Designing a nanobody against tRNA 2-thiouridine synthesizing protein B

The target is tRNA 2-thiouridine synthesizing protein B, part of a bacterial sulfur relay that modifies tRNA. The site spans helices, strands and loops, and combines a hydrophobic patch with several charged side chains. All structures and binding effects described here come from computation, not from experiments.

Target sequence: MLLHLLNRAPSSSHVPRDVLRAMGAEDRLMLIEDGVYGALNAQVQHLPGLEGRLFALREDLESRGLAGRCDASVTIVDMDGFVALTEEAQRTVSWF

Starting nanobody: EVQLVESGGGLVQPGGSLRLSCAASGFTFSDFNMSWVRQAPGKGLEWIGVILDSGIIYYNPSLKSLVTISRDNSKNTLYLQMNSLRAEDTATYYCARLKGSKVTDPEESRRIWGQGTTVTVSS

Here is the predicted structure of the unmutated complex.
């Protein structure tokens, strides 16, 4: 299982499509920095097929005023949860 | 014996800078993810950031502008540079060893913590 990190909004590039093509069935996607915009209701449709495998960093959501605005399908984790995800993964892949 | 020893703490005035070190021994330093964590008096633990065994660094967004984490695998040492220090940065700072991507041994998967070094920001 790999942990994929995305730091750009899904609507701003073709990188989300490339990420989805590269992810294996057990892989997880973690949205950080501007990537957390992909967790919003209107944006999550750019990241289909990731039920239970899509995460967003609470600290990045809060710093952008997005707390409470995420789609229900996204699992919100804090820094402790992010650290745990990096420990669970065999490798972390950054899509910066 | 696995050990993490933090140093470099002390009293510093607001606006000052400080560099903390964490000397690691008893394990293959380069195989592990490492982290800095702090605990202010009466508060819970706060992650500062994580540096992966690959060298990639992720910071707590609330602290990203104030801190820089680095590691020197040749010296088995983790560093934390802190700038523009404020009274709220007063805390005990801990070094942590985290499971890295190459680690498969369950005994090596457990987190290891140092004893901490205390930073006091006061005029």
């Amino acid at each position: 299982m790999l942990l994929h990190l995305l730091n750009r909004a899904p609507s701003s590039s073709h990188v989300p499509r490339d990420v989805l093509r590269a992810m294996g069935a057990e892989d997880r996607l973690m949205l950080i920095e501007d990537g957390v915009y992909g967790a919003l209701n209107a944006q999550v449709q750019h990241l289909p097929g990731l039920e239970g495998r899509l995460f967003a960093l609470r600290e990045d959501l809060e710093s952008r005023g997005l707390a409470g605005r995420c789609d229900a399908s996204v699992t919100i984790v804090d820094m402790d949860g992010f650290v745990a995800l990096t420990e669970e993964a065999q490798r972390t892949v950054s899509w910066f | 014996e696995v050990q993490l020893v933090e140093s470099g703490g002390g009293l510093v005035q607001p606006g000052g800078s400080l560099r903390l070190s964490c000397a690691a021994s008893g394990f293959t330093f380069s195989d592990f993810n490492m982290s800095w964590v702090r605990q202010a008096p009466g508060k819970g633990l706060e992650w500062i950031g994580v540096i992966l065994d690959s060298g990639i660094i992720y910071y707590n967004p609330s602290l990203k502008s104030l801190v820089t984490i680095s590691r020197d695998n040749s010296k088995n040492t983790l560093y934390l540079q802190m700038n523009s220090l404020r009274a709220e940065d007063t805390a005990t700072y801990y070094c942590a060893r985290l499971k890295g991507s190459k680690v498969t041994d369950p005994e090596e998967s457990r987190r290891i913590w140092g004893q901490g070094t205390t930073v006091t920001v006061s005029s």

Numbering runs sequentially along each chain, without an antibody scheme. The nanobody's CDR2 lies against target Phe82 and Thr92, and its CDR3 meets target Glu87 and Arg91. Its framework also takes part, with Trp47 resting on target Met79, Asp80 and Val83. Each mutant is made from and compared with the reference, meaning the best design so far, initially the starting nanobody.

R111M replaces a CDR3 arginine that lies against target Glu87 and forms a salt bridge with it. The mutant is predicted to bind much worse, and no reliable complex emerges. Methionine is long and flexible but uncharged, so the loss of the ion pair is the likely cause.

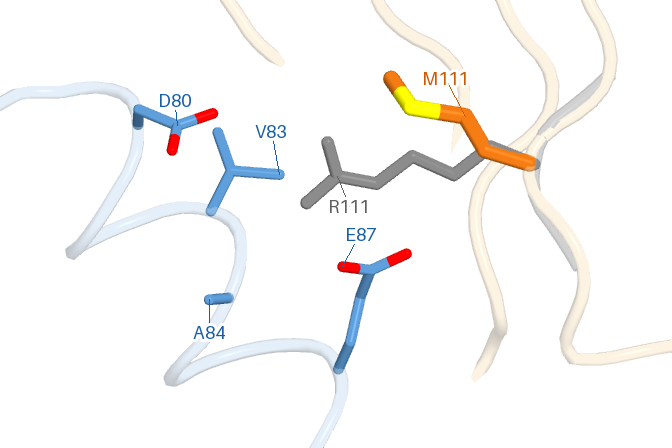
R111M is overlaid on the reference pose, with the old side chain gray, the new one orange, and target Asp80, Val83, Ala84 and Glu87 blue. Throughout, dashed lines are the polar contacts of just the one model drawn; the text counts only contacts that most of the models share.

Y58S+Y59D changes two CDR2 tyrosines. Tyr58 touches target Leu5, Ile32, Phe82 and Phe96 and hydrogen bonds to Ser94, while Tyr59 only grazes target Met79. Predicted affinity is about the same, and the reference stays. Ser58 keeps just the Phe82 contact, and Asp59 has no consistent partner. Elsewhere, binder Ile56 reaches target Phe96, binder Pro61 meets target Ser63, and binder Lys99 hydrogen bonds to the backbone of target Gln90. These gains may offset the losses.

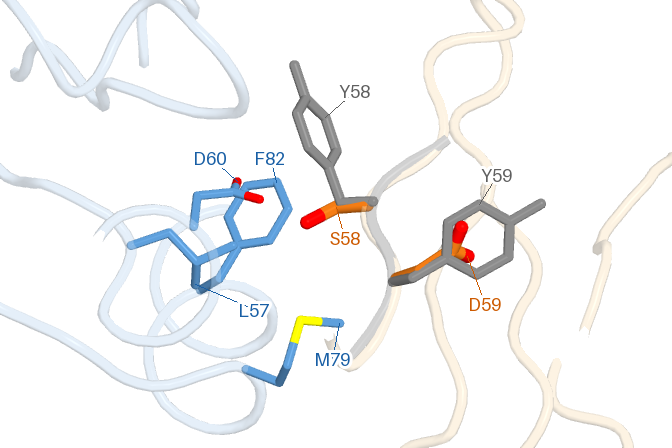
Y58S+Y59D is shown near target Leu57, Asp60, Met79 and Phe82, with the reference overlaid on the mutant's pose.

Y58F+L98K removes the hydroxyl through which Tyr58 bonds to target Ser94, and replaces a CDR3 leucine touching target Val83 and Glu87. This is expected to reduce affinity sharply, and the nanobody cannot be placed with confidence. A charge beside nonpolar Val83 could be costly, as could the missing hydrogen bond, but the two effects cannot be separated.

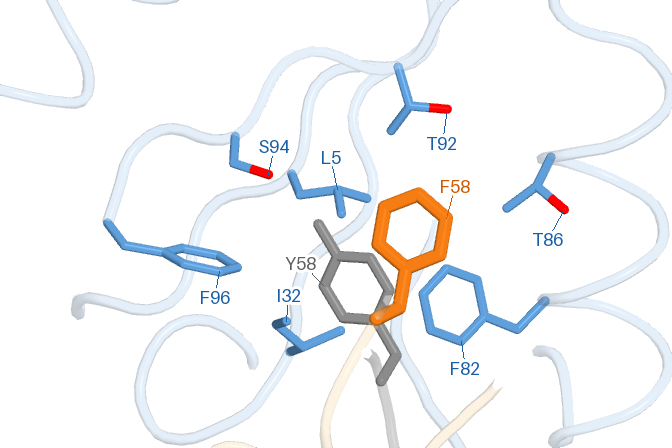
Y58F is shown among target Leu5, Ile32, Phe82, Ser94 and Phe96.

R111H puts histidine in place of the arginine paired with target Glu87. Predicted binding is far worse, with no dependable pose. Histidine is shorter and mostly uncharged at neutral pH, so it probably cannot maintain the salt bridge.

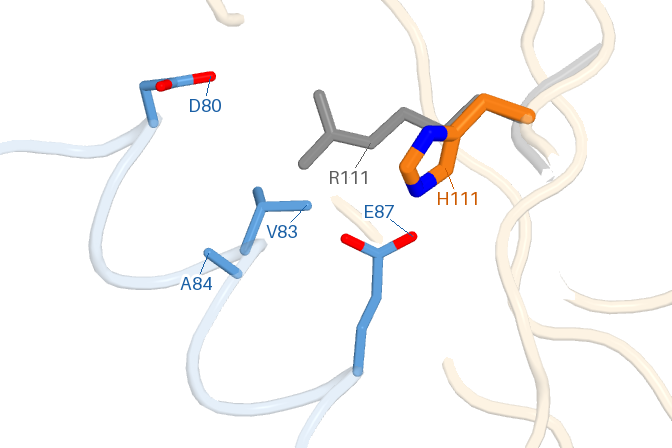
R111H is overlaid on the reference pose beside target Asp80, Val83, Ala84 and Glu87.

L52N+R111Y alters the CDR2 leucine resting on target Thr92, along with the same arginine. The pair is predicted to bind much worse and gives no trustworthy contacts. Losing the charge at position 111 could be enough to explain this, so the effect of Asn52 remains unknown.

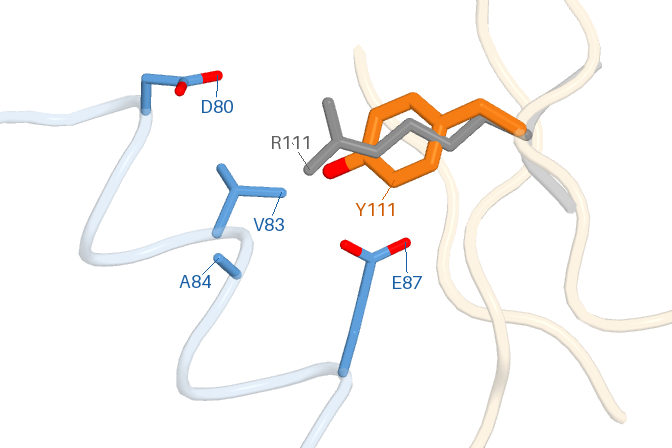
R111Y is placed on the reference pose near target Val83, Ala84 and Glu87.

Y58V swaps the CDR2 tyrosine spanning target Leu5, Ile32, Phe82, Ser94 and Phe96 for a small, branched side chain. It is expected to enhance affinity greatly and becomes the reference. Val58 sits on target Phe82, binder Val50 now joins it there, and binder Ile56 gains contact with target Phe96. A compact nonpolar residue may let its neighbors settle onto the hydrophobic patch, which would explain why it beats a tyrosine that touches more of the target itself. Serine also makes room but offers less nonpolar surface, though its accompanying Y59D clouds that comparison.

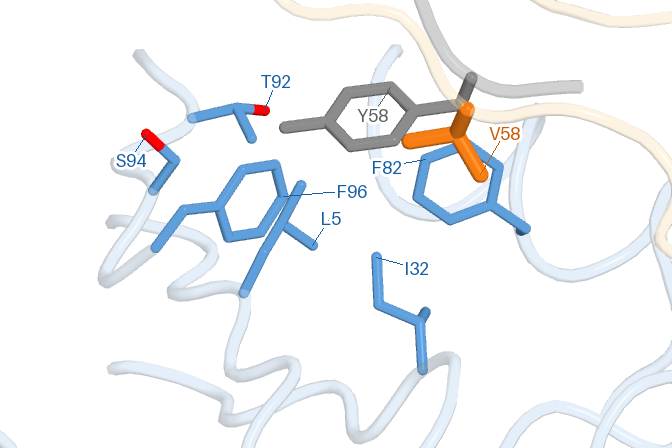
Y58V is shown with target Leu5, Ile32, Phe82, Thr92, Ser94 and Phe96.

With Val58 carried forward, I56T+R111I changes the CDR2 isoleucine lying on target Ser94 and Phe96 and the arginine bridging to target Glu87. This mutant is predicted to bind far worse. Thr56 keeps both contacts and adds a hydrogen bond to Ser94, while Ile111 still touches Glu87 but cannot form a salt bridge. Contact with the glutamate seems to be no substitute for charge pairing, although a more polar residue beside Phe96 may also contribute.

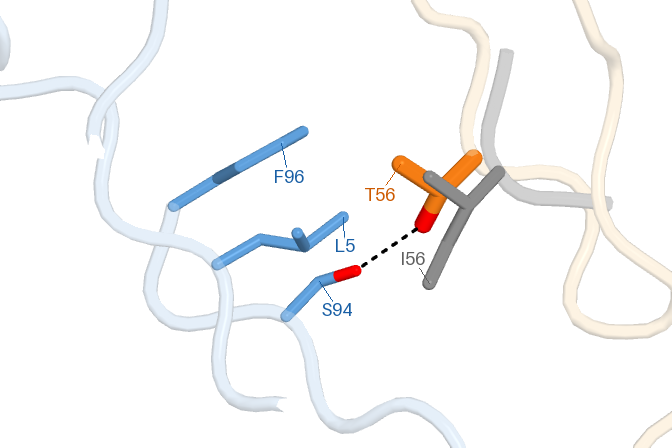
I56T is shown next to target Leu5, Ser94 and Phe96.

N33D+V58A changes a CDR1 asparagine that brushes target Thr86 and trims the valine on target Phe82. Together they are expected to reduce affinity substantially, and no clear binding mode remains. Alanine may be too small to cover Phe82, or the new negative charge may be unwelcome near the target's acidic helix.

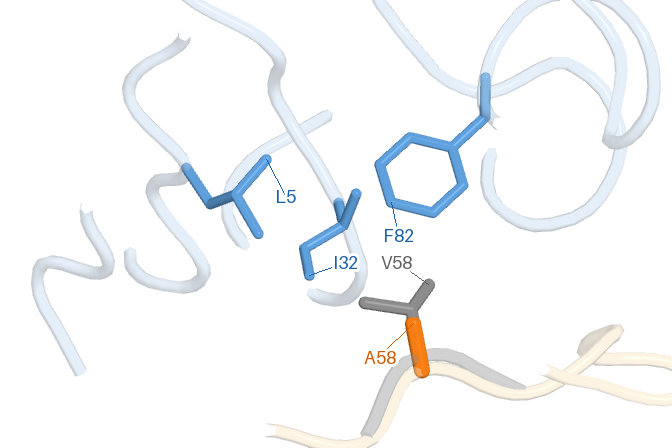
V58A is overlaid on the reference pose by target Leu5, Ile32 and Phe82.

L98D+R111K replaces two CDR3 residues, the leucine on target Val83 and the arginine on target Glu87. The result is predicted to bind much worse, with an uncertain pose. Aspartate would put a negative charge beside a nonpolar residue and near a glutamate. Lysine keeps the positive charge but lacks arginine's broad guanidinium group, and this pair cannot show whether it would serve on its own.

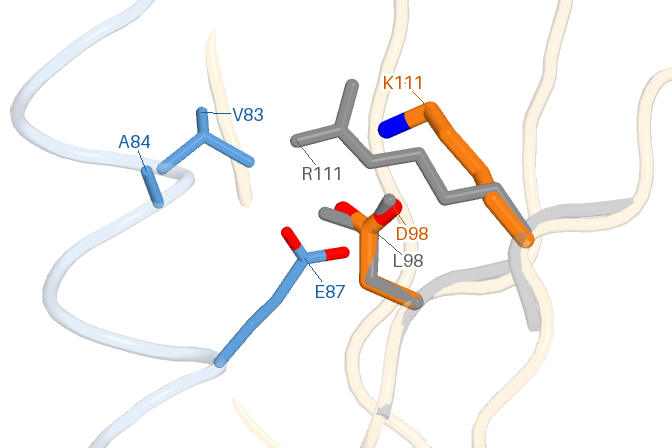
L98D+R111K is placed on the reference pose with target Val83, Ala84 and Glu87.

K99H+S101F also changes two CDR3 residues, the lysine touching target Glu87 and the serine touching target Arg91. It is predicted to bind better, so both changes join Val58 in the reference. His99 stays against Glu87 and hydrogen bonds to the backbone of target Ala89 and Gln90. Phe101 lies against Arg91, which now also forms a salt bridge with binder Asp53. Aromatic rings often pair well with arginine, and backbone hydrogen bonds may steady the loop, but neither change can be credited alone.

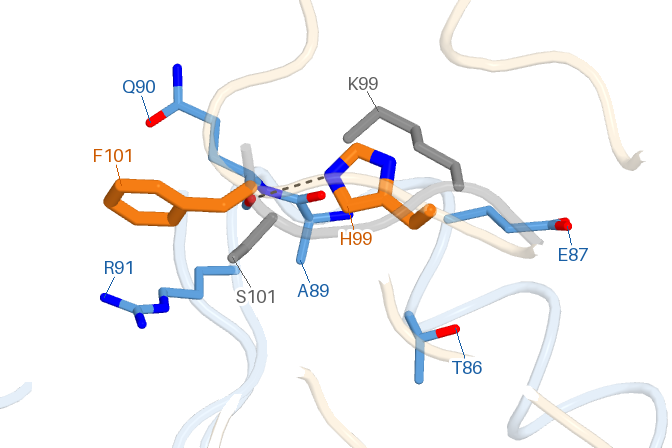
K99H+S101F is shown with target Thr86, Glu87, Ala89, Gln90 and Arg91.

D53Q+K102N neutralizes the CDR2 aspartate paired with target Arg91 and a CDR3 lysine that skims target Gln90. It is expected to reduce affinity markedly, and the complex is too uncertain to interpret. Loss of the salt bridge is the more obvious suspect, although Lys102 could matter to the loop in ways its contacts do not reveal.

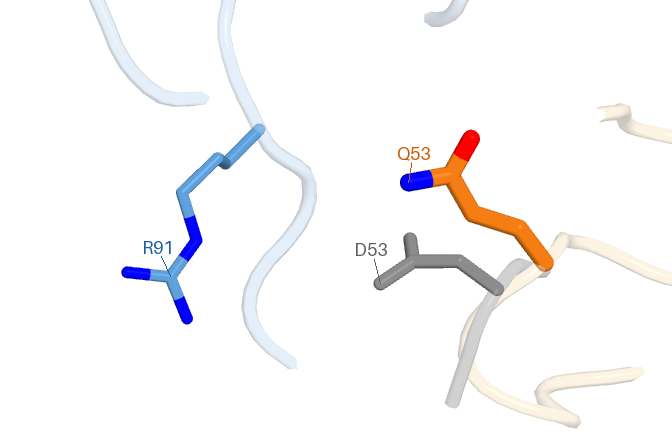
D53Q is shown beside target Arg91.

D53E+R111N lengthens the acidic partner of target Arg91 and replaces the basic partner of target Glu87 with a short amide. Predicted binding is far worse, with no settled pose. Asparagine cannot supply the charge that position 111 appears to need, so this says little about whether glutamate is tolerated at 53.

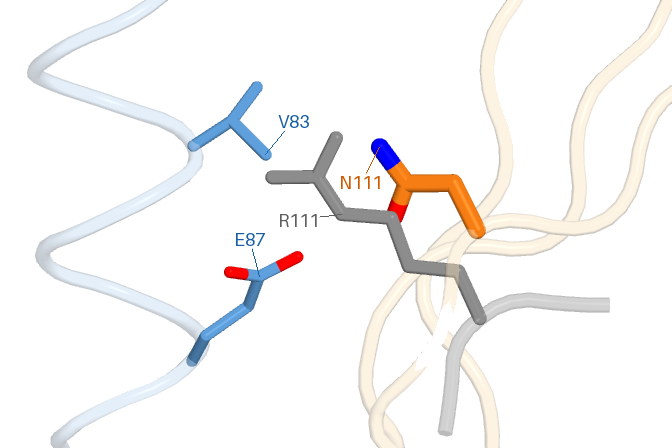
R111N is shown near target Val83 and Glu87.

L98R+H99R puts arginines in place of the leucine on target Val83 and the histidine that touches target Glu87 and bonds to the Ala89 and Gln90 backbone. The mutant is predicted to bind much worse and has no reliable placement. Although acidic target residues lie nearby, two long cations may crowd this spot while giving up a nonpolar contact and the histidine's hydrogen bond geometry.

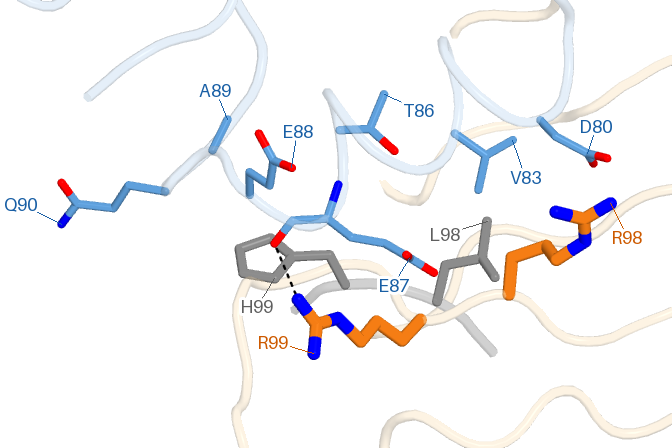
L98R+H99R is shown with target Asp80, Val83, Glu87, Glu88, Ala89 and Gln90.

V58Y+L98V restores tyrosine where valine now touches target Ile32 and Phe82, and shortens the leucine on target Val83. This is expected to reduce affinity greatly, and no convincing complex forms. The result agrees with the earlier preference for valine at 58, and a shorter reach toward Val83 may add to the loss.

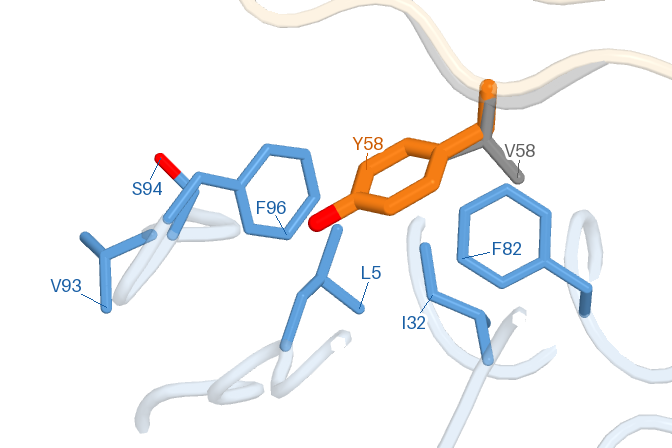
V58Y is overlaid on the reference pose among target Leu5, Ile32, Phe82, Val93, Ser94 and Phe96.

V58Y+R111N combines the same swap beside target Ile32 and Phe82 with removal of the arginine that pairs with target Glu87. It is predicted to bind far worse, leaving the pose unresolved. Both changes plausibly contribute, since single changes favor valine over tyrosine at 58 and arginine over methionine or histidine at 111.

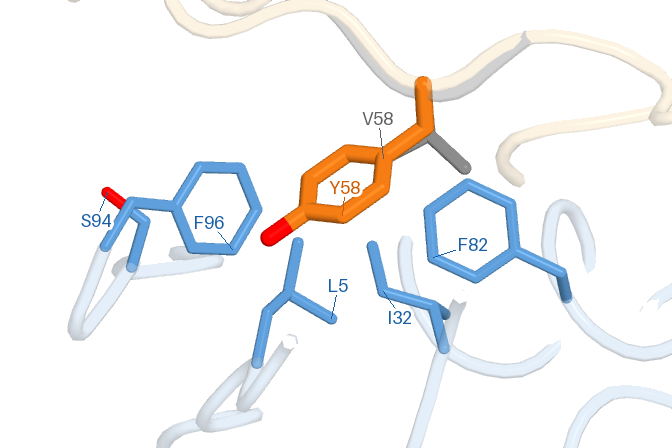
V58Y is placed on the reference pose near target Leu5, Ile32, Phe82, Ser94 and Phe96.

N33S+L52W shrinks the CDR1 asparagine lightly touching target Thr86 and Thr92 and enlarges the CDR2 leucine on Thr92. The pair is expected to reduce affinity sharply. Ser33 makes no lasting contact, while Trp52 spreads across target Leu5, Phe82, Thr86 and Thr92. However, binder Val50 leaves Phe82, and binder His99 loses its hydrogen bonds to the target backbone. The bulky ring may gain its contacts by displacing other parts of the interface, though a role for N33S cannot be excluded.

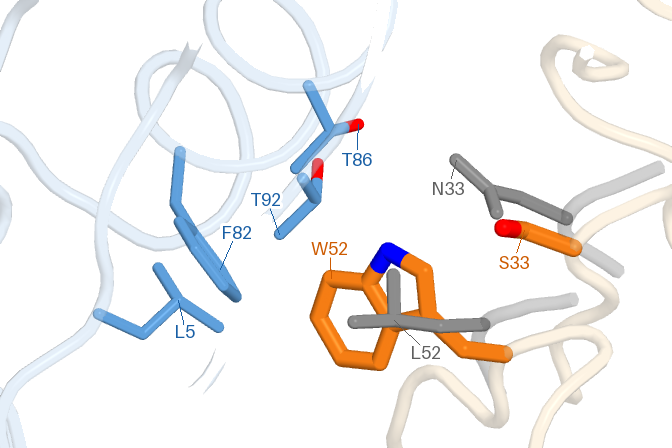
N33S+L52W is shown with target Leu5, Phe82, Thr86 and Thr92.

The best design overall is Y58V+K99H+S101F. It is predicted to bind far better than the starting nanobody, with moderate confidence in the modelled interface.

Final sequence: EVQLVESGGGLVQPGGSLRLSCAASGFTFSDFNMSWVRQAPGKGLEWIGVILDSGIIVYNPSLKSLVTISRDNSKNTLYLQMNSLRAEDTATYYCARLHGFKVTDPEESRRIWGQGTTVTVSS

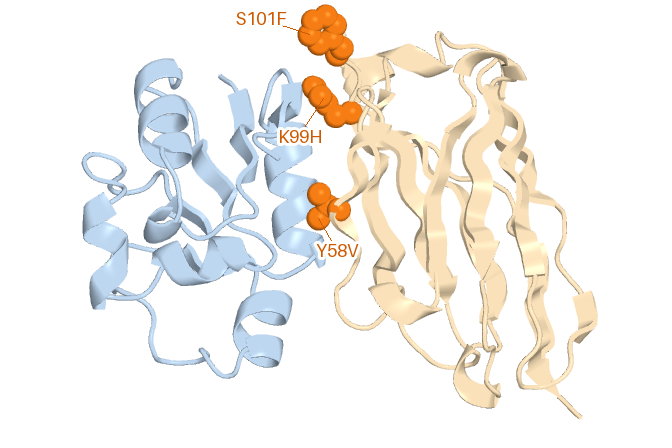
The whole final complex is shown with the target pale blue, the nanobody pale orange, and the side chains that differ from the start as orange spheres.

For this target, the predictions favor medium-sized aliphatic side chains over the hydrophobic patch and its edges. Binder Val50 and Val58 share target Phe82, with Val58 also reaching Ile32. Binder Ile56 covers target Ser94 and Phe96, while binder Leu52 and Leu98 rest on target Thr92 and Val83, respectively.

Around that patch, they favor matched polar partners. The clearest is arginine at binder position 111, facing target Glu87. Paired changes also support an acidic residue at 53 and an aromatic one at 101 against target Arg91, and histidine at 99 bonding to the target backbone. The framework contacts are never varied, so their importance is untested: binder Trp47 and Asn60 lie on the helix around target Met79, binder Pro61 touches target Leu57, Glu59 and Asp60, and binder Lys64 pairs with target Glu33.

The predictions argue most directly against replacing binder Arg111 or keeping tyrosine at 58. On the less certain evidence of paired changes, they also disfavor alanine at 58, tryptophan at 52, a charge at 98 and loss of the charge at 53.